# A nanobody against ribosomal RNA small subunit methyltransferase G

The target is ribosomal RNA small subunit methyltransferase G from Sphingomonas, an enzyme that methylates 16S ribosomal RNA.

Target sequence: MTEDQAQSWIEERFGQGVLTQCQRLVRLILEESERQNLISPASREQIWARHVVDSLQLALFSEQSGAWLDVGTGGGFPGMVVALCRSGDRTVLVEPRRKRADFLSDMAGKLGISERVVVHQSRVQVVRTQARFISARAVSDIEALFAMAQHCTIAETRWLLPRGTLTSLEIDDLAARWSFMFHVEQSVSDSRSSIAIFDQVKRK

The binder is a 113-residue nanobody (VHH), starting from this sequence: DVQLQASGGGSVQAGGSLRLSCVASQNLLSFDYVGWYRQVPGSQRERVALIVDDLILHAGSVEGRFTISRDNAKNSIYLQMNNLKPEDSAVYYCRAVLDGDYWGQGTQVTVSS

In silico complex, binder last:
């Protein structure tokens, strides 16, 4: 997906209003990236495909209303981007680093969404949100993520995890201690990437 | 800025025991999780055991034989390895996860049959 194709995809799927807000978001992130590490230098030239569309595509699998929890949001991916198209729903961004958390709060203000975006400068373990959707990008251990955030779940909670390839061995190992429903969707931003979707996650 | 120093490896016969140690340069409670991984040459590092707050997660292959623990006063993570098998032979790495991924230098465990 090229950068122009990414913006066309956003407009087609979510409309010009969401695209305009994504353009503001991209400008703010690129400007702040001169002061702190929010995105890798390698991915900066593909910010629309590798960050914005990669985040926004999660909204295709989250049709129900309800709170969104983004664990380890970093520069605001995917949670801040998803919040642009989820008016009427609360989005909670968890970021332990103060400088990043301050920027996320400032960005939410500049995007005009502060009333529905809450930034927690903390570890997810102390967050008390009951989330309908949980996202986490760049999480290396799904079982650790389940353990850290299970107190934020309800029966209907869906986990939306942008990932590379998951092996059947990794899923079997996880299933030894957790019950869940699981499937994979192909990423629209990169055909080599996938979205791991977990439903009804419960510790055995 | 975060440094992890692993030690305690060595050679042992099958059925033997070893205890690995890892000292962190900062408080262990500041990390999202800590734990032990292992790597056989030509393979990826694989999880052995993690501590996530008060929850302990062991790989199925070591369940009942290995015990992870920590001493917060000493900023140390331990792996007690009992009933060792030749397939446990690997380089063992401690890991701490927060905003980044921090790894110890590794300690060799060799189990002979």
């Amino acid at each position: 997906m090229t950068e122009d194709q990414a913006q066309s995809w956003i407009e087609e799927r979510f409309g010009q209003g969401v695209l305009t807000q994504c353009q503001r978001l991209v400008r703010l992130i690129l400007e702040e990236s001169e002061r702190q590490n929010l995105i890798s230098p390698a991915s900066r030239e593909q910010i629309w495909a590798r960050h914005v569309v990669d985040s926004l595509q999660l909204a295709l699998f989250s049709e129900q209303s309800g709170a969104w929890l983004d664990v380890g949001t970093g520069g605001g991916f995917p949670g801040m981007v998803v919040a642009l198209c989820r008016s009427g729903d609360r989005t909670v961004l968890v970021e332990p680093r103060r400088k990043r958390a301050d920027f996320l709060s400032d960005m939410a203000g500049k995007l005009g969404i502060s009333e529905r975006v809450v930034v927690h400068q903390s570890r997810v373990q102390v967050v008390r949100t009951q989330a309908r959707f949980i996202s986490a990008r760049a999480v290396s251990d799904i079982e650790a993520l389940f353990a850290m955030a299970q107190h934020c779940t309800i029966a209907e909670t869906r986990w939306l995890l942008p990932r590379g390839t998951l092996t059947s061995l990794e899923i079997d190992d996880l299933a030894a201690r957790w019950s869940f429903m699981f499937h994979v969707e192909q990423s629209v931003s990169d055909s080599r990437s996938s979205i791991a979707i977990f439903d009804q996650v419960k510790r055995k | 800025d975060v440094q992890l120093q692993a030690s305690g490896g060595g050679s042992v016969q099958a059925g033997g025991s070893l205890r690995l140690s890892c000292v962190a340069s900062q408080n262990l409670l500041s990390f999202d999780y800590v734990g032990w991984y292992r790597q056989v040459p030509g393979s990826q590092r694989e999880r052995v055991a993690l501590i996530v707050d008060d929850l302990i997660l062991h790989a199925g292959s070591v369940e009942g034989r290995f015990t992870i623990s920590r001493d917060n006063a000493k900023n140390s993570i331990y792996l007690q390895m009992n009933n060792l098998k030749p397939e446990d032979s690997a380089v063992y790495y401690c890991r701490a996860v927060l905003d980044g991924d921090y790894w110890g230098q590794g300690t060799q465990v060799t189990v002979s049959s």

The site centers on a helical patch of the target, A144, A147 and M148, bordered by acidic D141 and E143 and basic R123, R177 and R203. Both chains are numbered sequentially, without an antibody scheme, and all substitutions are in the nanobody. Every structure and outcome here is predicted by a model, and none is measured.

## D32M

Q: What does D32M do in CDR1?

A: It is predicted to be advantageous and becomes the best design so far. Both residues pack against target M148, which may suit the nonpolar methionine. The position's backbone hydrogen bond moves from target R123 to Q125, while binder F31 loses its backbone bond to R123 and binder L55 leaves target A147.

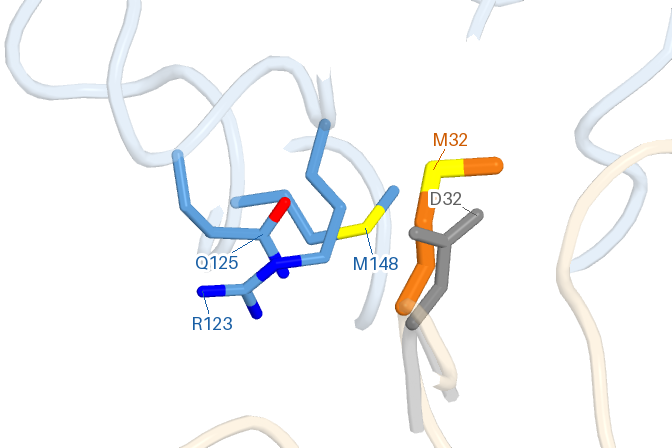
D32M near target R123, Q125 and M148, with the old side chain gray, the new one orange and target residues blue. Dashes in these pictures mark polar contacts in a single prediction; the description keeps to bonds found in a majority of the models.

## L29R and L50E

Q: How do L29R in CDR1 and L50E in CDR2 fare?

A: Predicted binding is far weaker, with no reliable pose. Binder L29 grazes target R123, and L50 rests against target D141. Each substitution could bring like charges together, so either may be responsible.

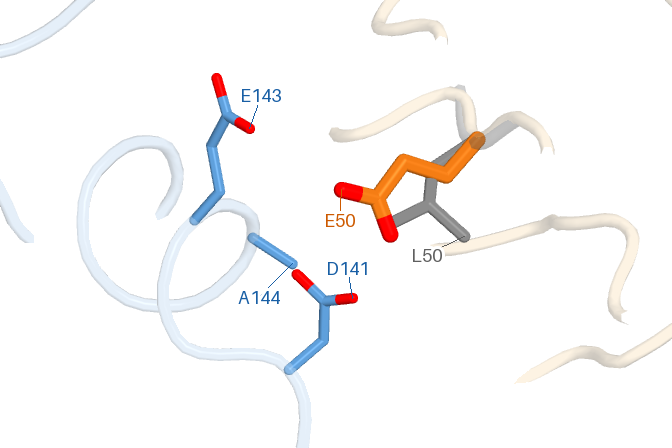
L50E laid onto the earlier pose, with target D141, E143 and A144.

## F31Y and M32W

Q: What follows from F31Y and M32W in CDR1?

A: The variant is predicted to bind much worse, and the model cannot place it confidently. Binder F31 only brushes target R123, whereas M32 lies against target M148 and bonds to Q125 through its backbone. Tryptophan may be too bulky there, though the tyrosine could also contribute.

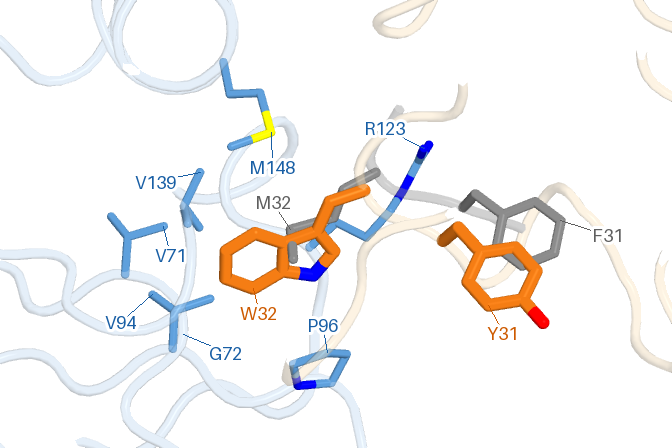
F31Y and M32W near target P96, R123 and M148.

## Y33M and D53Y

Q: What about Y33M in CDR1 with D53Y in CDR2?

A: The pair is predicted to be severely damaging, leaving the pose uncertain. It removes the ring that covers target A144 and M148, along with the carboxylate that forms a salt bridge with target R123. Either loss could matter.

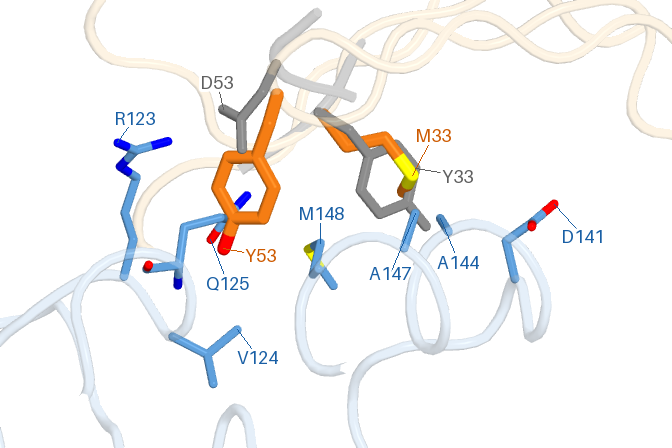
Y33M and D53Y laid onto the earlier pose, with target R123, Q125, A144 and M148.

## V52L and D53Y

Q: How does D53Y fare alongside V52L, also in CDR2?

A: This variant comes out far behind in the prediction, without a dependable pose. Binder V52 fits against target A144 and A147, where leucine may crowd. Both D53Y variants give up the salt bridge to target R123, which suggests it matters, although neither tests it alone.

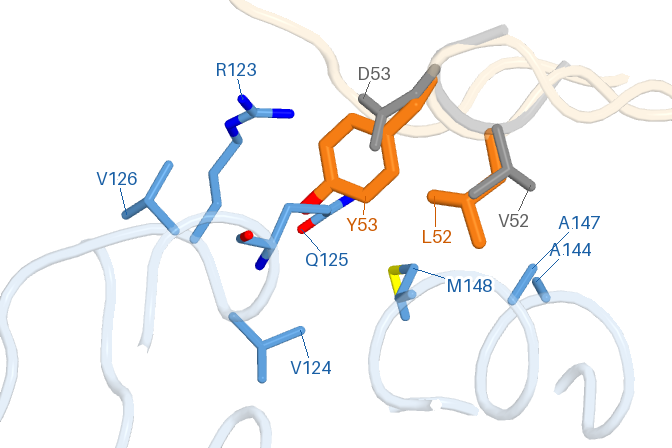
V52L and D53Y laid onto the earlier pose, with target R123, Q125, A144 and A147.

## L29G and D99G

Q: What happens with L29G in CDR1 and D99G in CDR3?

A: They are predicted to be tolerated, changing little, and the D32M variant remains the best design so far. Position 29 skims target R123 with either residue. Binder G99 gives up the aspartate's salt bridge to target R97 and only brushes that area, so the bridge appears dispensable.

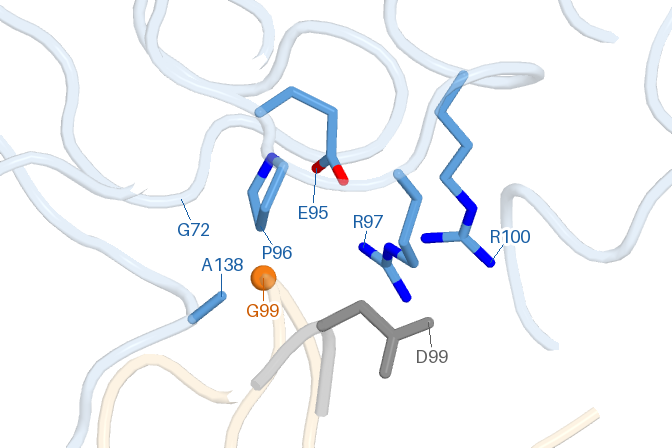
D99G near target E95, P96, R97 and A138.

## V52Y and L57N

Q: How does CDR2 respond to V52Y and L57N?

A: The variant underperforms badly in silico, and no convincing pose emerges. Tyrosine may not fit where valine meets target A144 and A147, and asparagine offers less surface than the leucine lying along target E143. The two effects cannot be separated.

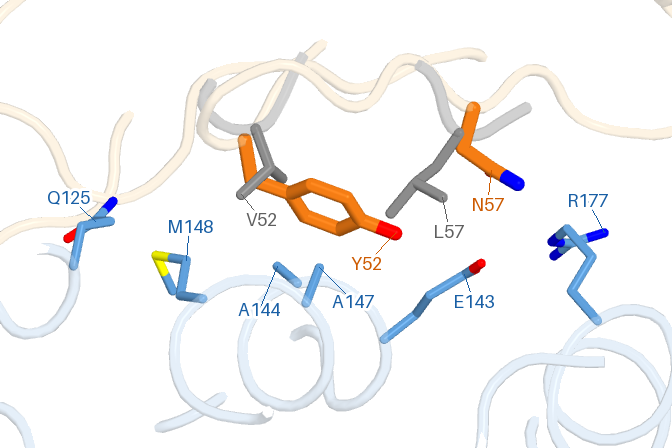
V52Y and L57N near target E143, A144 and A147.

## L55Q and D99G

Q: What does L55Q in CDR2 do together with D99G?

A: Predicted binding is stronger, and both substitutions enter the best design so far. Where leucine merely packs against target R203, glutamine, whose amide can both donate and accept, hydrogen-bonds to R203 and to the backbone of target A147. Binder G99 loses the salt bridge to target R97, but neighboring L98 gains packing and a backbone bond there. Binder L57 also reaches target A144, while V52 leaves A147. The glutamine is a plausible source of the gain, but it is not tested alone.

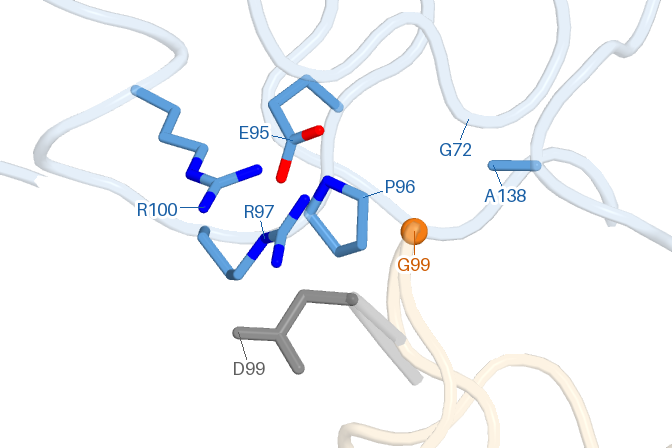
D99G near target P96, R97 and A138.

## L29E and G99I

Q: What is the effect of L29E in CDR1 with G99I in CDR3?

A: The variant is predicted to bind far worse. Isoleucine adds packing against target G72, E95, P96 and R97, but position 29 loses its backbone bond to target R123, and binder L98 loses its own to R97. The added packing may come at the price of displaced loops.

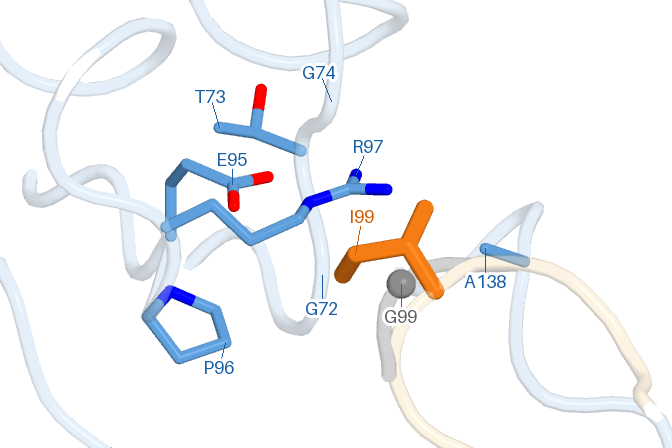
G99I near target G72, E95, P96 and R97.

## Y33W

Q: What does Y33W do on its own in CDR1?

A: It is predicted to be damaging. Tryptophan still covers target A144 and M148, but touches D141 in place of V139. The larger ring may fit this hydrophobic patch less well.

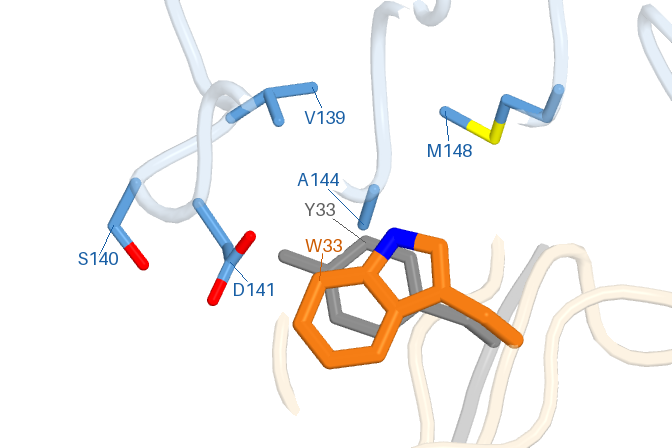
Y33W near target V139, D141, A144 and M148.

## M32D and L57F

Q: How do M32D, a reversion in CDR1, and L57F in CDR2 perform?

A: They come out ahead in the prediction, and both join the best design so far. Aspartate keeps the packing on target M148 and trades the backbone bond to Q125 for a salt bridge with R123. Phenylalanine keeps target E143, leaves A144 and reaches A147, R177 and R203; aromatic faces often pair well with arginines.

Binder Y37 gains a hydrogen bond to target D141, and L50 and V52 settle onto target A144 and A147, respectively. Binder Q55 loses its bond to A147, and L98 releases target R97. Neither substitution can take sole credit.

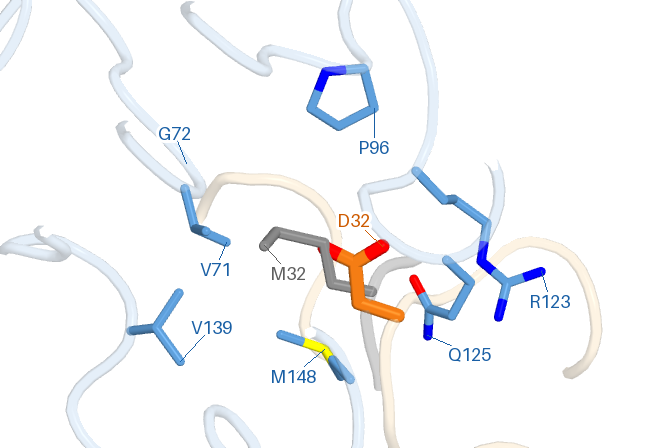
M32D near target R123, Q125 and M148.

## R95G and G99P

Q: What comes of R95G and G99P in CDR3?

A: Predicted binding is much weaker, and the pose is unresolved. Binder R95 takes with it a hydrogen bond to target S140. Proline restricts the backbone where glycine lightly touches target P96 and R97, so either substitution could upset the loop.

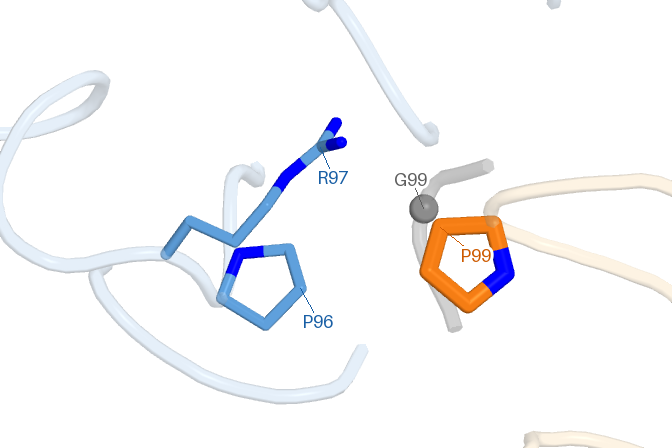
G99P near target P96 and R97.

## Y33R and G100Y

Q: What about Y33R in CDR1 with G100Y in CDR3?

A: The combination is predicted to be highly damaging, with no trustworthy pose. Arginine would put a charge where tyrosine covers target V139, A144 and M148, though target D141 is also close. The new tyrosine adds bulk where binder G100 just grazes target R97. Either may be at fault.

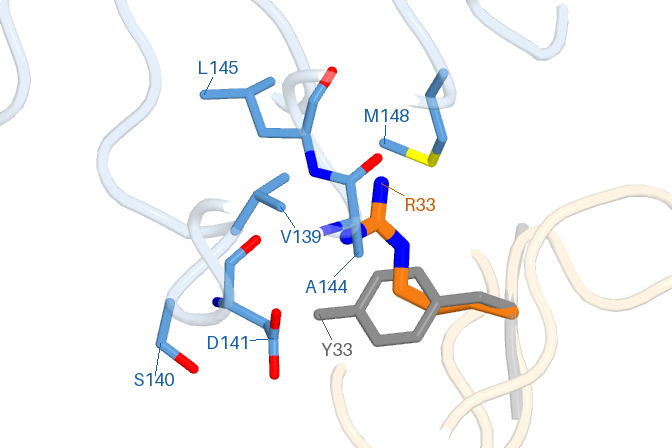
Y33R laid onto the earlier pose, with target V139, D141, A144 and M148.

## F31L and Y33F

Q: How do F31L and Y33F affect CDR1?

A: The variant outperforms the best design so far in silico and replaces it. Position 31 still only brushes target R123. Binder F33 keeps target A144 and M148 but leaves V139 and D141. Binder R47 also loses its salt bridge to target D173, and D53 its hydrogen bond to target Q125. A ring without a hydroxyl may suit the nonpolar patch, but these contacts do not explain the gain.

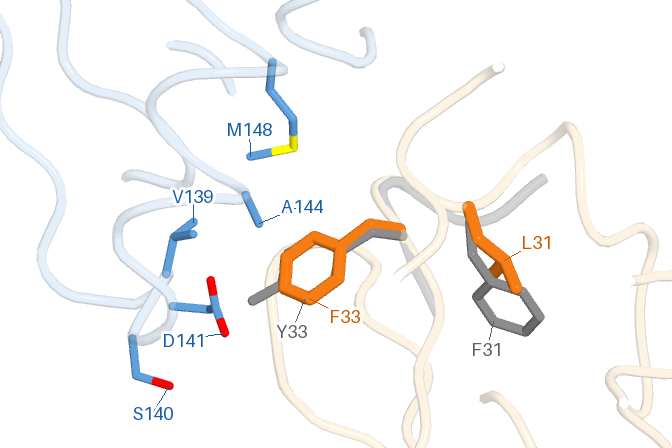
F31L and Y33F, with target V139, D141, A144 and M148.

## V97E and L98D

Q: What do V97E and L98D do in CDR3?

A: The variant is predicted to bind worse. Binder E97 hydrogen-bonds to target S140, where valine has no lasting contact, and D98 swaps leucine's packing on target P96 for a salt bridge with target R97. However, binder D32 loses a backbone bond to target Q125, and F33 slips off target M148. These losses may outweigh the new polar contacts.

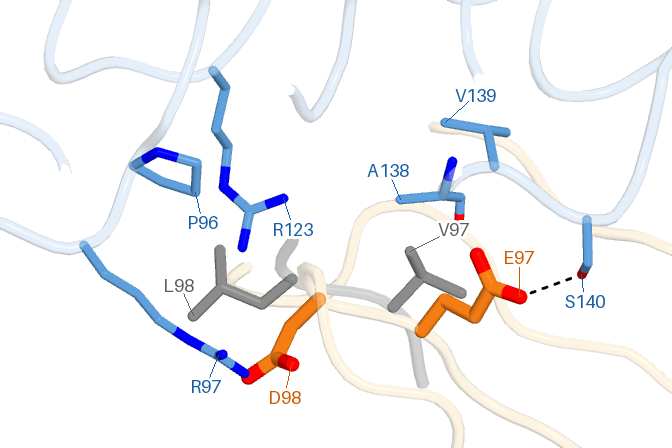
V97E and L98D near target P96, R97 and S140.

## D32M and Q55L

Q: What happens with D32M in CDR1 and Q55L in CDR2 on this background?

A: The pair comes out far behind in the prediction. Position 32 keeps the same contacts with target Q125 and M148, while leucine packs against target R203 but cannot hydrogen-bond to it. That loss may contribute, yet hardly explains so large a drop. D32M is favorable in the starting design, which also has L55, so context seems to matter.

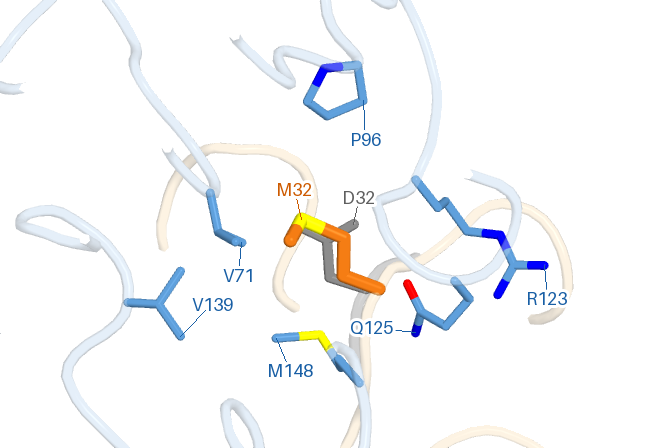
D32M near target R123, Q125 and M148.

## What this target wants from a binder

The best design overall carries F31L, Y33F, L55Q, L57F and D99G. It is predicted to bind far better than the start, with moderate confidence in its interface.

Final sequence: DVQLQASGGGSVQAGGSLRLSCVASQNLLSLDFVGWYRQVPGSQRERVALIVDDQIFHAGSVEGRFTISRDNAKNSIYLQMNNLKPEDSAVYYCRAVLGGDYWGQGTQVTVSS

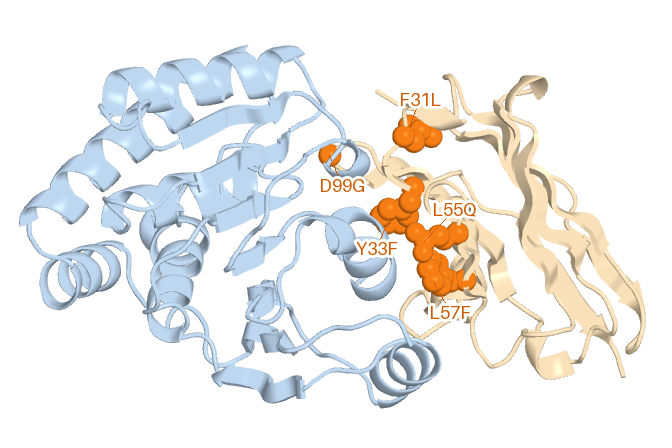
The final complex, with the target pale blue, the binder pale orange and side chains that differ from the start as orange spheres.

The predictions favor a compact hydrophobic center, with binder F33, L50 and V52 covering target A144, A147 and M148, and an aromatic F57 reaching target R177 and R203.

Around it they favor complementary polar groups: binder D53 for target R123, Q55 for target R203, Y37 for target D141, R47 for target D141 and E143, and R95 for target S140. Position 32 meets target Q125 and M148 as either aspartate or methionine, depending on context. In CDR3, leucine at 98 rests on target P96, and glycine suffices at 99.

The predictions disfavor tryptophan at 33. Less certainly, since these substitutions come in pairs, they disfavor tryptophan at 32, methionine or arginine at 33, an acid at 50, larger residues at 52, loss of D53 or R95, acids at 97 and 98, and isoleucine or proline at 99.